The target is a DUF4178 domain-containing protein from the bacterial genus Tumebacillus, and the chain used may be only one domain of it. The binder is a minibinder of 67 residues.

The site combines a loop running from Ile85 to Ala90, a helical residue, Ala94, and an exposed strand edge from Glu98 to Tyr101, flanked by Asn96 and Asp102. Met143 and Phe154 add a greasy patch beside the strand.

Target sequence: MGFFDKIKGIFGADKPKGLEQRTLVNLKVGDIISIDLTDYEVTGITIYRGGSKQRIGYLLNDAGRKCFLLVETKEVIRAFLYETIQARLANPEAVNYEMIYDGLSYFEKVRGESNVNVIGQSAFNTVDPVHWWMHVADSGQAMLIEWQNGETIFRIGAPIKADHITIFANN

Starting binder sequence: MKTFKVGDKILELDESLLSGLKDPYVEYDEKTGQYYVYSDKNDKIPRYIVFEDEKNPKKKLLIPVKR

Predicted structure:
Amino acid sequence: MGFFDKIKGIFGADKPKGLEQRTLVNLKVGDIISIDLTDYEVTGITIYRGGSKQRIGYLLNDAGRKCFLLVETKEVIRAFLYETIQARLANPEAVNYEMIYDGLSYFEKVRGESNVNVIGQSAFNTVDPVHWWMHVADSGQAMLIEWQNGETIFRIGAPIKADHITIFANN
Amino acid sequence: MKTFKVGDKILELDESLLSGLKDPYVEYDEKTGQYYVYSDKNDKIPRYIVFEDEKNPKKKLLIPVKR
Repeated sequence: MGFFDKIKGIFGADKPKGLEQRTLVNLKVGDIISIDLTDYEVTGITIYRGGSKQRIGYLLNDAGRKCFLLVETKEVIRAFLYETIQARLANPEAVNYEMIYDGLSYFEKVRGESNVNVIGQSAFNTVDPVHWWMHVADSGQAMLIEWQNGETIFRIGAPIKADHITIFANN
Repeated sequence: MKTFKVGDKILELDESLLSGLKDPYVEYDEKTGQYYVYSDKNDKIPRYIVFEDEKNPKKKLLIPVKR
């Protein structure tokens, strides 16, 4: 105890910003993360409320290239990295059990409805609920479909292991 | 790949997606930006709704229509 208190007093009476522990469920706008040798800045956070599990989406930016990291946790952290397809669905009732993208079939695994909180950039407002579907291909690739009050977002991605994500907190 | 000319637009679809259709007929809805693919011109219900990915136009989002 006394020796460690001495060390703390020398190096860290005022710890530098960025030494705080970050996890995939408490990232902040401005944090940097690395996935597959690519560094991304967190530019927006969407917190999905109302489920039995924690669900958080992060908008990521690498020099104008955008993607979406979806993190879910119940007992373990599951992470999905998505890219957005620029397409618009006129009617959410058209969402089918089978959805096909780039010749690959994706089948519904789960759907839900969530109110959202937003920090930074987001495709959604905080007034209307977000309806969402996750479809999965046999390969393990995923399609995330989100709908809010006439606006639809399609995303294609895949699970990534949480320990393959390196966090470099800026705040 | 089979090409459909719909007004000023061109839609290319994999022939494997068309194998169950009699005489495929395609319409484009400017209001929604969607293509509707029918088994033939007399069908009232499309077999697919199709969107082109604006960033990657050769890639298609294709939705089978409930029957």

In the starting model, the last binder strand (Lys59 to Pro64) paired with the target strand edge through backbone hydrogen bonds from Lys60 to target Asp102 and from Leu62 to target Ile100. Binder residues Phe51 to Lys55 covered the target loop. Every structure here is a computed model, and every verdict on binding was derived from how the predicted interface scored, not from an experiment. Whether any of these designs binds in reality is unknown.

## Candidate 1: Leu62Ile

Binder Leu62 sat mid-strand, pairing with target Ile100 through the backbone and resting its side chain on the same residue. The mutation swapped one branched aliphatic side chain for another of equal size.

The likely effect of Leu62Ile is that predicted binding gets stronger. It was carried forward as the best design so far. Ile62 kept both the backbone pairing and the side-chain contact with Ile100, so the contacts do not explain the gain.

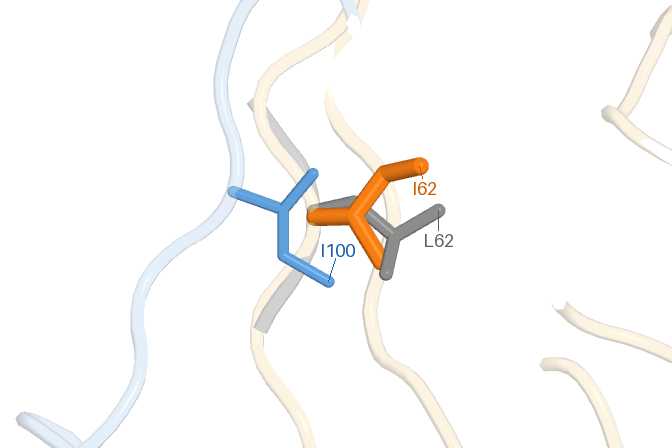
Close-up of Leu62Ile, with the old binder side chain in gray, the new one in orange and target Ile100 in blue. These views use one predicted model apiece and draw its polar contacts as dashes; a bond that most other predictions lack is treated as absent in the text.

## Candidate 2: Lys59Asn

Binder Lys59, at the start of the same strand, lay against target Tyr101 and Asp102. Asparagine is shorter and carries no charge.

The outcome of Lys59Asn for predicted engagement of the target was a loss relative to the best design so far, which was kept. Asn59 still touched both residues and gained a hydrogen bond to Tyr101. The new bond may not have made up for losing a positive charge beside the acidic Asp102.

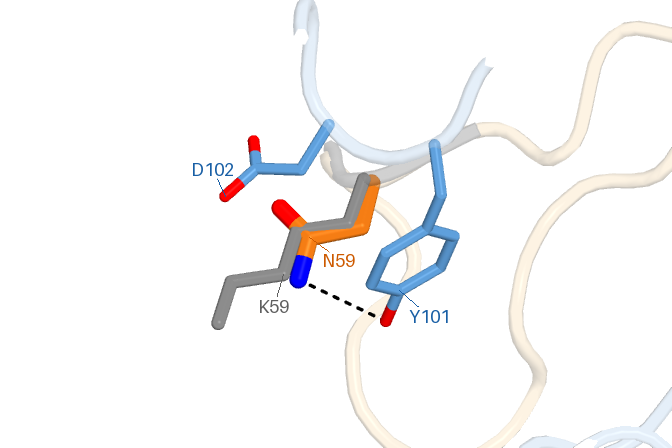
Close-up of Lys59Asn on the binder, with target Tyr101 and Asp102.

## Candidate 3: Leu61Met + Arg67Gln

Binder Leu61 faced the greasy patch, touching target Tyr101, Met143 and Phe154. Arg67, in the C-terminal tail, had no steady contact with the target.

Should Leu61Met + Arg67Gln be adopted, the target is expected to be held more tightly. Both mutations were carried forward. Met61 touched the same residues as Leu61, and Gln67 remained free of the target. Elsewhere, binder Gln34 gained a hydrogen bond to the backbone of target Arg88, while Phe51 shifted from Arg88 toward Phe154. The long, flexible methionine may suit the patch, but the paired test cannot assign the credit.

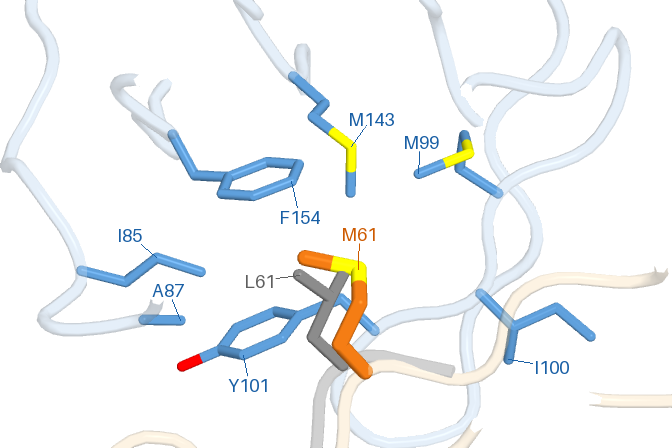
Close-up of Leu61Met on the binder, with target Ile85, Ala87, Met99, Ile100, Tyr101, Met143 and Phe154.

## Candidate 4: Asp53Asn + Pro64Asn

Binder Asp53, in a loop, touched target Ile85 and Tyr101 and hydrogen-bonded to the latter. Pro64, at the far end of the last strand, rested on target Glu98, and its backbone hydrogen-bonded to Asn96.

The likely effect of Asp53Asn + Pro64Asn is that predicted binding gets much weaker than in the best design so far, which stood. The model gave no reliable placement at the interface, so there are no new contacts to interpret, and the share of each mutation is unknown.

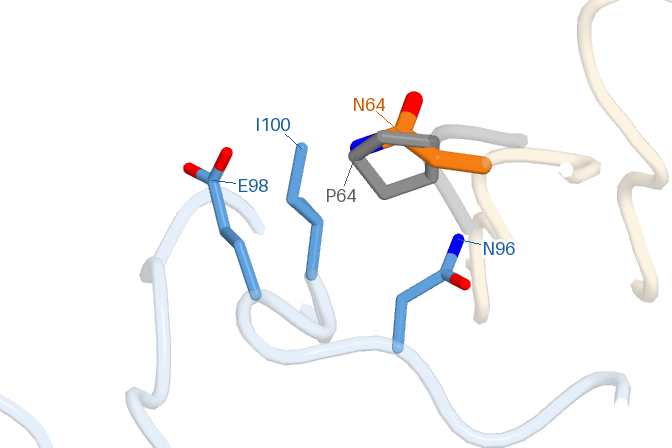
Close-up of Pro64Asn on the binder, with target Asn96, Glu98 and Ile100.

## Candidate 5: Phe51His

Binder Phe51, on the strand before the final one, lay against target Ala87 and Phe154. Histidine keeps a ring but is smaller and more polar.

The outcome of Phe51His for predicted engagement of the target was a large loss, and the best design so far was unchanged. His51 touched Ala87 and Arg88 but no longer Phe154. Binder Gln34 lost its hydrogen bond to Arg88, and Asp53 lost its packing against Ile85 and Tyr101, though Met61 now reached Ala87. A more polar ring probably suits this greasy spot less well.

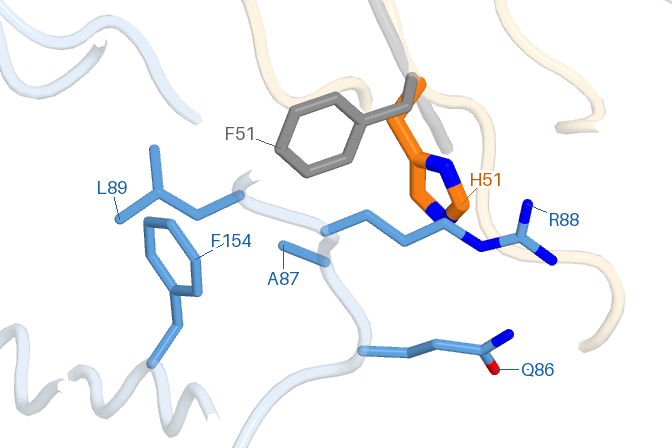
Close-up of Phe51His on the binder, with target Gln86, Ala87, Arg88, Leu89 and Phe154.

## Candidate 6: Pro64Gln

This mutation tested binder Pro64 alone, with its side chain on target Glu98 and its backbone bonded to Asn96. Glutamine is longer, polar and more flexible.

Should Pro64Gln be adopted, the prediction is that the target will be held much more weakly than by the best design so far, which was retained. The backbone hydrogen bond to Asn96 survived, but the packing on Glu98 disappeared. Loss of the compact, nonpolar proline side chain is a plausible cause.

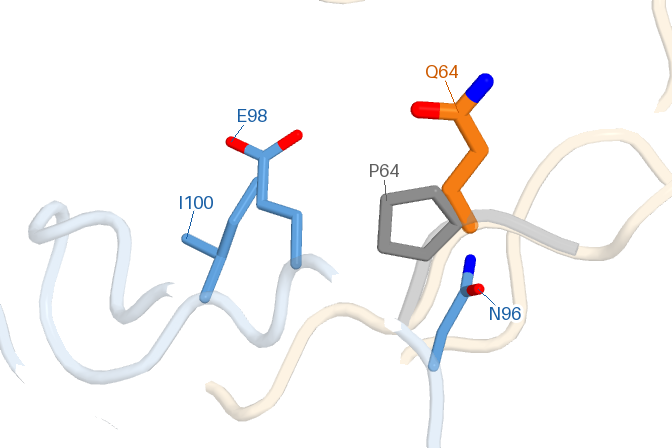
Close-up of Pro64Gln on the binder, with target Asn96, Glu98 and Ile100.

## Candidate 7: Lys59Phe

In the best design so far, binder Lys59 packed on target Tyr101 and Asp102 and formed a salt bridge with Asp102. Phenylalanine offers an aromatic ring instead of a charge.

The likely effect of Lys59Phe is that predicted binding gets much weaker, so lysine stayed. Phe59 still packed on Tyr101 and Asp102, but the salt bridge was gone. A greasy ring is probably a poor partner for an acidic side chain.

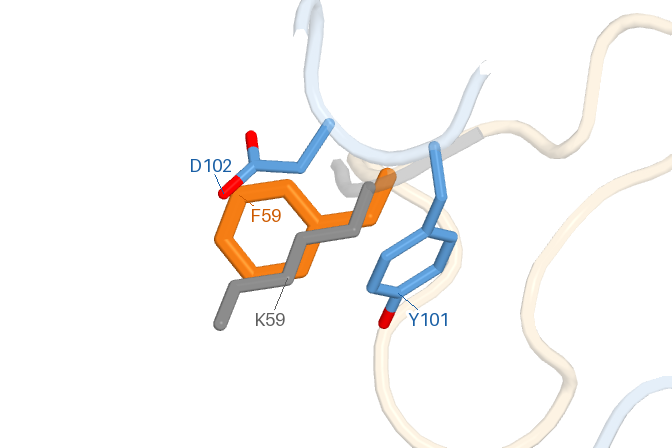
Close-up of Lys59Phe on the binder, with target Tyr101 and Asp102.

## Candidate 8: Lys59Pro

The same lysine, with its packing and salt bridge, was replaced by proline, which is short, uncharged and rigid.

The outcome of Lys59Pro for modelled engagement of the target was a large loss against the best design so far, which was kept. Pro59 made no lasting contact. Nearby, Phe51 traded Phe154 for Arg88, Asp53 lost its packing on Ile85 and its hydrogen bond to Tyr101, and Lys60 moved onto Tyr101. Losing the positive charge again seems a likely contributor.

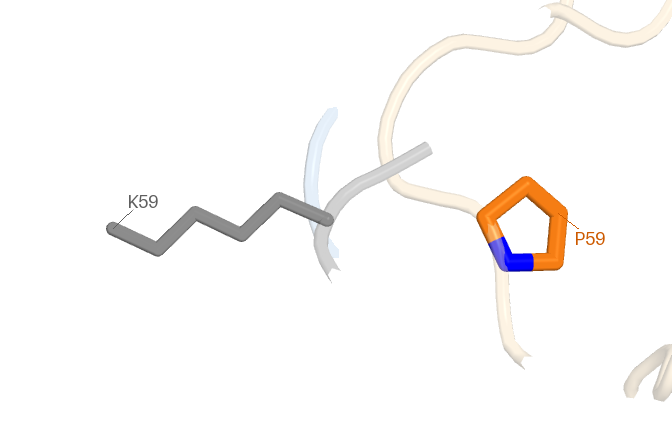
Close-up of Lys59Pro, with the old binder laid onto the new pose and no target residue close enough to be drawn.

## Candidate 9: Phe51Asp

Binder Phe51, still resting on target Ala87 and Phe154, was exchanged for a small, negatively charged residue.

Should Phe51Asp be adopted, the target is predicted to be held far more weakly, and the best design so far remained in place. The modelled binder could not be positioned with confidence, so no new contacts can be read. Putting a charge where a greasy ring had been is the probable problem.

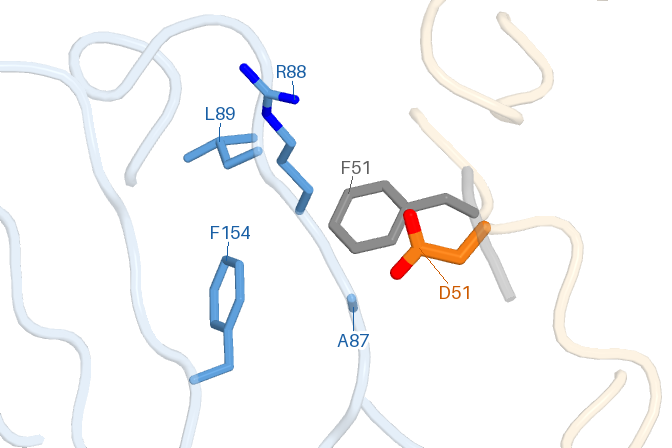
Close-up of Phe51Asp, with the variant laid onto the earlier design's pose, beside target Ala87, Arg88, Leu89 and Phe154.

## Candidate 10: Phe51Tyr + Glu54Gly

Binder Phe51 had the contacts described above. Glu54, in the adjoining loop, paired with target Gln86 through the backbone, and its side chain packed on and hydrogen-bonded to the same residue.

The likely effect of Phe51Tyr + Glu54Gly is that predicted binding gets weaker, and neither mutation was kept in the best design so far. Tyr51 touched Gln86 and Ala87 but not Phe154, while Gly54 made only marginal contact with Gln86. New hydrogen bonds to Gln86 from Asp53 and the backbone of Lys55 evidently did not compensate. Glycine has no side chain to replace glutamate's contacts, but the test does not separate the two mutations.

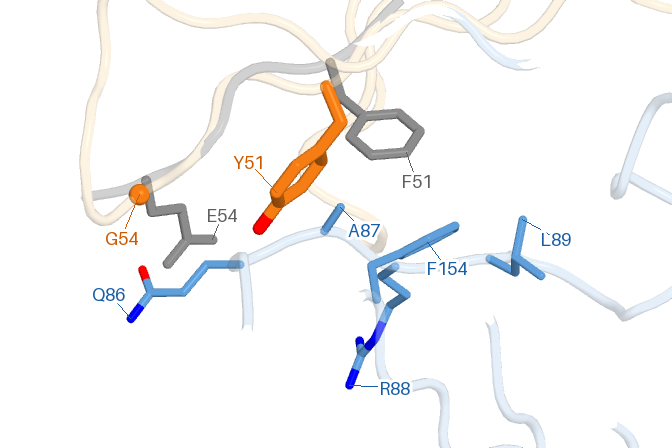
Close-up of Phe51Tyr + Glu54Gly on the binder, with target Gln86, Ala87, Arg88, Leu89 and Phe154.

## Candidate 11: Thr32Ala

Binder Thr32, in a loop at the edge of the interface, only grazed target Ala90. Alanine removes its hydroxyl and a methyl group.

The outcome of Thr32Ala for predicted engagement of the target was no change, and the best design so far kept its threonine. Ala32 grazed Ala90 just as lightly. Asp53 gained a hydrogen bond to the backbone of Gln86, while Gln34 lost the one to Arg88. So slight a contact probably contributes little.

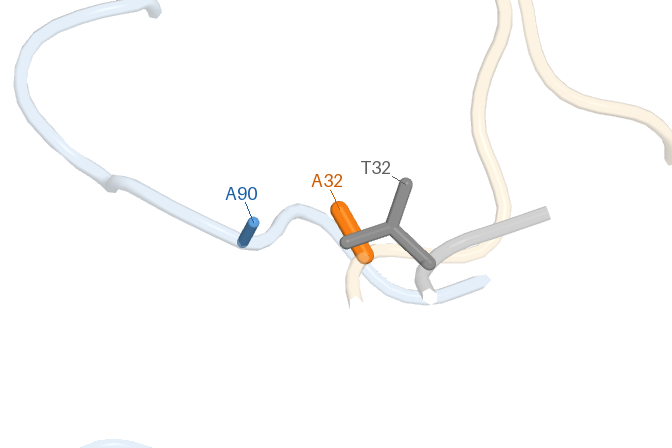
Close-up of Thr32Ala on the binder, with target Ala90.

## Candidate 12: Met61Tyr

Binder Met61 touched target Tyr101, Met143 and Phe154. Tyrosine is bulkier, with a rigid ring and a polar hydroxyl.

Should Met61Tyr be adopted, the target is expected to be held much more weakly than by the best design so far, which kept methionine. Tyr61 held all the old contacts and added Ile85 and Ala87, while Lys55 lost its packing on Gln86. More contact did not mean a better prediction; the bulky, rigid ring may fit less comfortably than methionine.

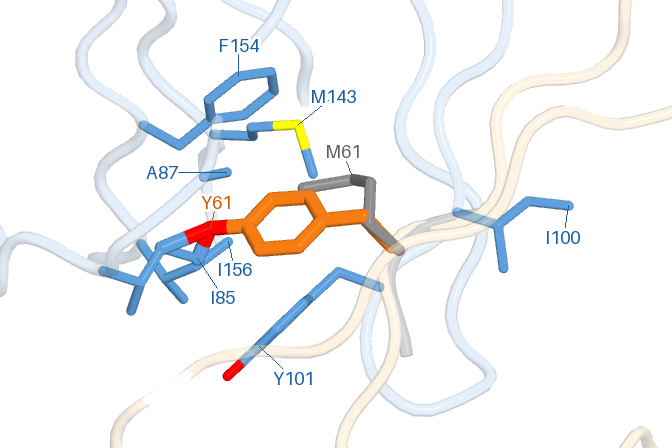
Close-up of Met61Tyr on the binder, with target Ile85, Ala87, Ile100, Tyr101, Met143, Phe154 and Ile156.

## Candidate 13: Asp53His

This mutation tested binder Asp53 alone, with its packing on target Ile85 and Tyr101 and its hydrogen bond to Tyr101. Histidine is larger and lacks the negative charge.

The likely effect of Asp53His is that predicted binding gets much weaker, so aspartate stayed in the best design so far. His53 merely brushed Gln86. The disturbance spread: Phe51 swapped Phe154 for Arg88, Met61 reached Ala87, Lys55 left Gln86, and Lys59 lost its salt bridge with Asp102. The larger ring probably could not take aspartate's place.

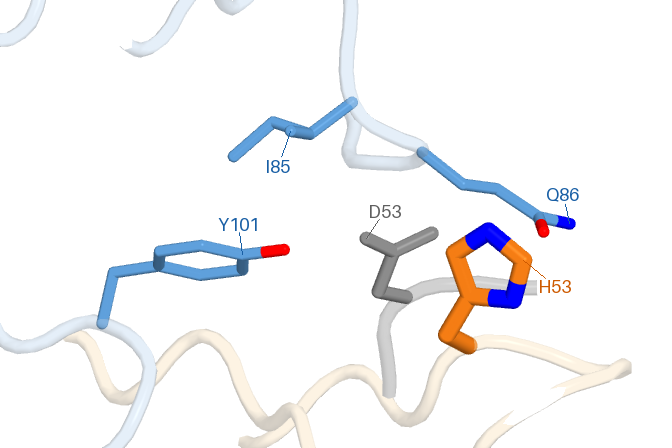
Close-up of Asp53His on the binder, with target Ile85, Gln86 and Tyr101.

## Candidate 14: Ile62Glu

Binder Ile62, gained earlier, paired with target Ile100 through the backbone and packed on it. Glutamate puts a negative charge at this position.

The outcome of Ile62Glu for modelled engagement of the target was no change, and isoleucine stayed in the best design so far. Glu62 preserved both the backbone pairing and the packing. The backbone link probably matters more here than a greasy side chain.

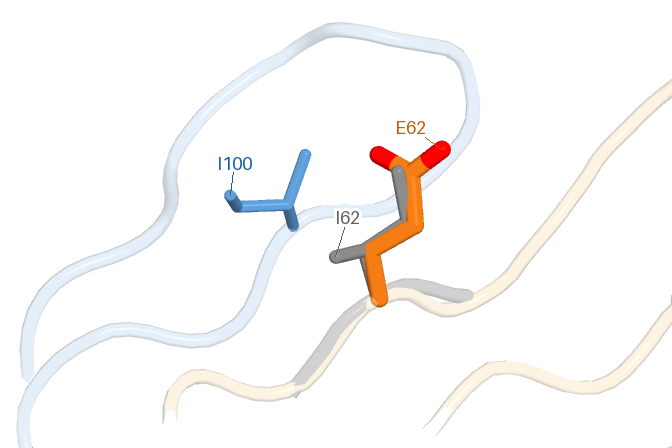
Close-up of Ile62Glu on the binder, with target Ile100.

## Candidate 15: Lys59Gln + Lys60Glu

Binder Lys59 packed on target Tyr101 and Asp102 and bridged to Asp102. Its neighbor Lys60 paired with Asp102 through the backbone.

Should Lys59Gln + Lys60Glu be adopted, the target is predicted to be held much more weakly, and the best design so far kept both lysines. No dependable interface emerged from the model. Removing positive charge and adding negative charge near Asp102 is a likely cause, although the mutations were not separated.

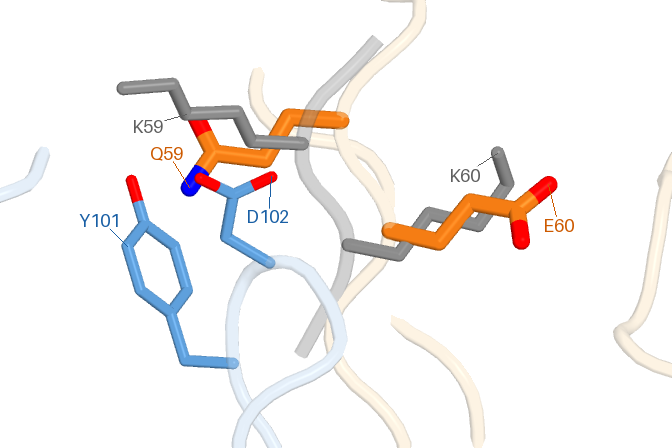
Close-up of Lys59Gln + Lys60Glu, with the variant laid onto the earlier design's pose, beside target Tyr101 and Asp102.

## Candidate 16: Gln34Met + Met61His

The side chain of binder Gln34 hydrogen-bonded to the backbone of target Arg88, and Met61 covered Tyr101, Met143 and Phe154.

The likely effect of Gln34Met + Met61His is that predicted binding gets much weaker, and the best design so far stood. The binder's placement was too uncertain to yield contacts. Methionine cannot replace glutamine's hydrogen bond, and histidine is more polar than the patch seems to favor, but the blame cannot be divided.

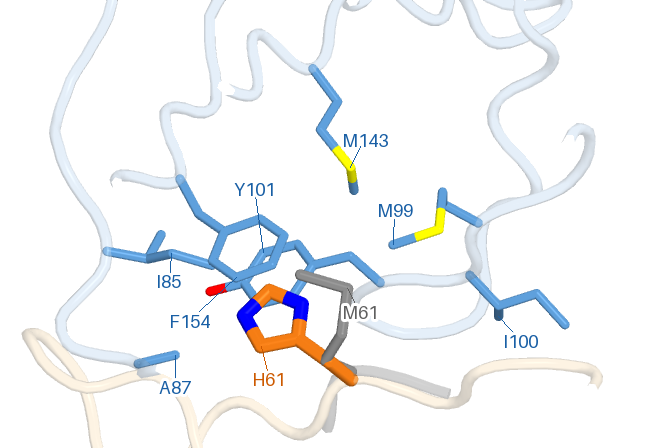
Close-up of Met61His, with the variant laid onto the earlier design's pose, beside target Ile85, Ala87, Met99, Ile100, Tyr101, Met143 and Phe154.

## Candidate 17: Phe51Lys

Binder Phe51, against target Ala87 and Phe154, was replaced by a long, positively charged side chain.

The outcome of Phe51Lys for predicted engagement of the target was a large loss, leaving the best design so far as it was. Once more the model offered no trustworthy pose. A charged side chain is probably ill suited to a spot lined by Ala87 and Phe154.

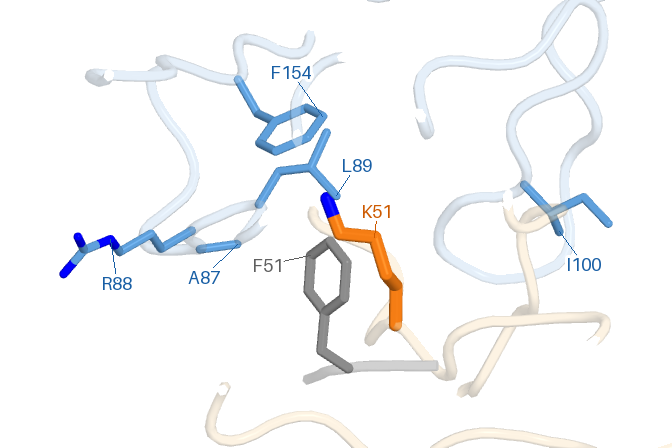
Close-up of Phe51Lys, with the variant laid onto the earlier design's pose, beside target Ala87, Arg88, Leu89, Ile100 and Phe154.

## Final design

The overall best design was the one carrying Leu62Ile, Leu61Met and Arg67Gln. It was predicted to bind far better than the starting design, with a confidently modelled interface.

Final binder sequence: MKTFKVGDKILELDESLLSGLKDPYVEYDEKTGQYYVYSDKNDKIPRYIVFEDEKNPKKKMIIPVKQ

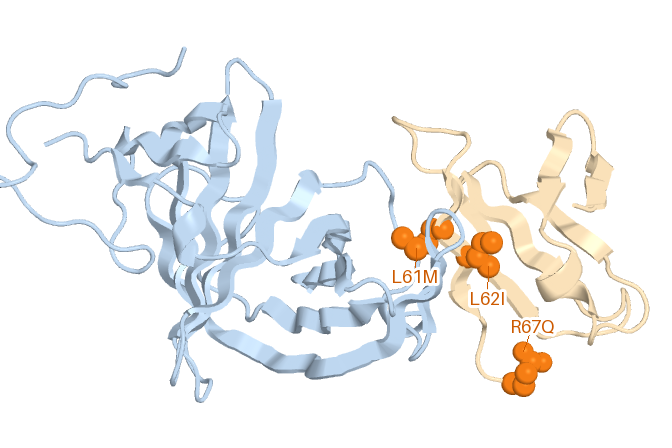
The whole final complex, with the target in pale blue, the binder in pale orange and the side chains that differ from the start as orange spheres.

## What this target wants from a binder

The predictions favor a binder strand that pairs with the target edge around Ile100 and Asp102, with a loop covering Ile85 to Ala87.

Position 59 wants a positively charged lysine beside Asp102; every uncharged replacement tried fared worse, although glutamine was tested only alongside Lys60Glu. Position 51 wants a greasy aromatic ring against Ala87 and Phe154. Histidine, aspartate and lysine all fell far behind phenylalanine there, and tyrosine also lost ground, though together with Glu54Gly.

Position 61 favors a flexible, nonpolar side chain. Methionine came in with Arg67Gln, so its own advantage over leucine is unproven; tyrosine did much worse, and histidine failed in a paired test. Position 53 favors aspartate, which reaches Ile85 and Tyr101, over histidine. Position 64 favors compact proline over glutamine; asparagine at either position was tried only in the pair.

Position 62 is more forgiving: isoleucine was predicted to beat leucine, yet glutamate matched isoleucine, provided the backbone pairing with Ile100 held. Position 32 hardly matters between threonine and alanine. Glu54 makes several links to Gln86, but its value was never isolated.

What to avoid, on these predictions, is losing the positive charge near Asp102, placing polar or charged groups against Phe154, and assuming that a larger side chain with more contacts will bind better.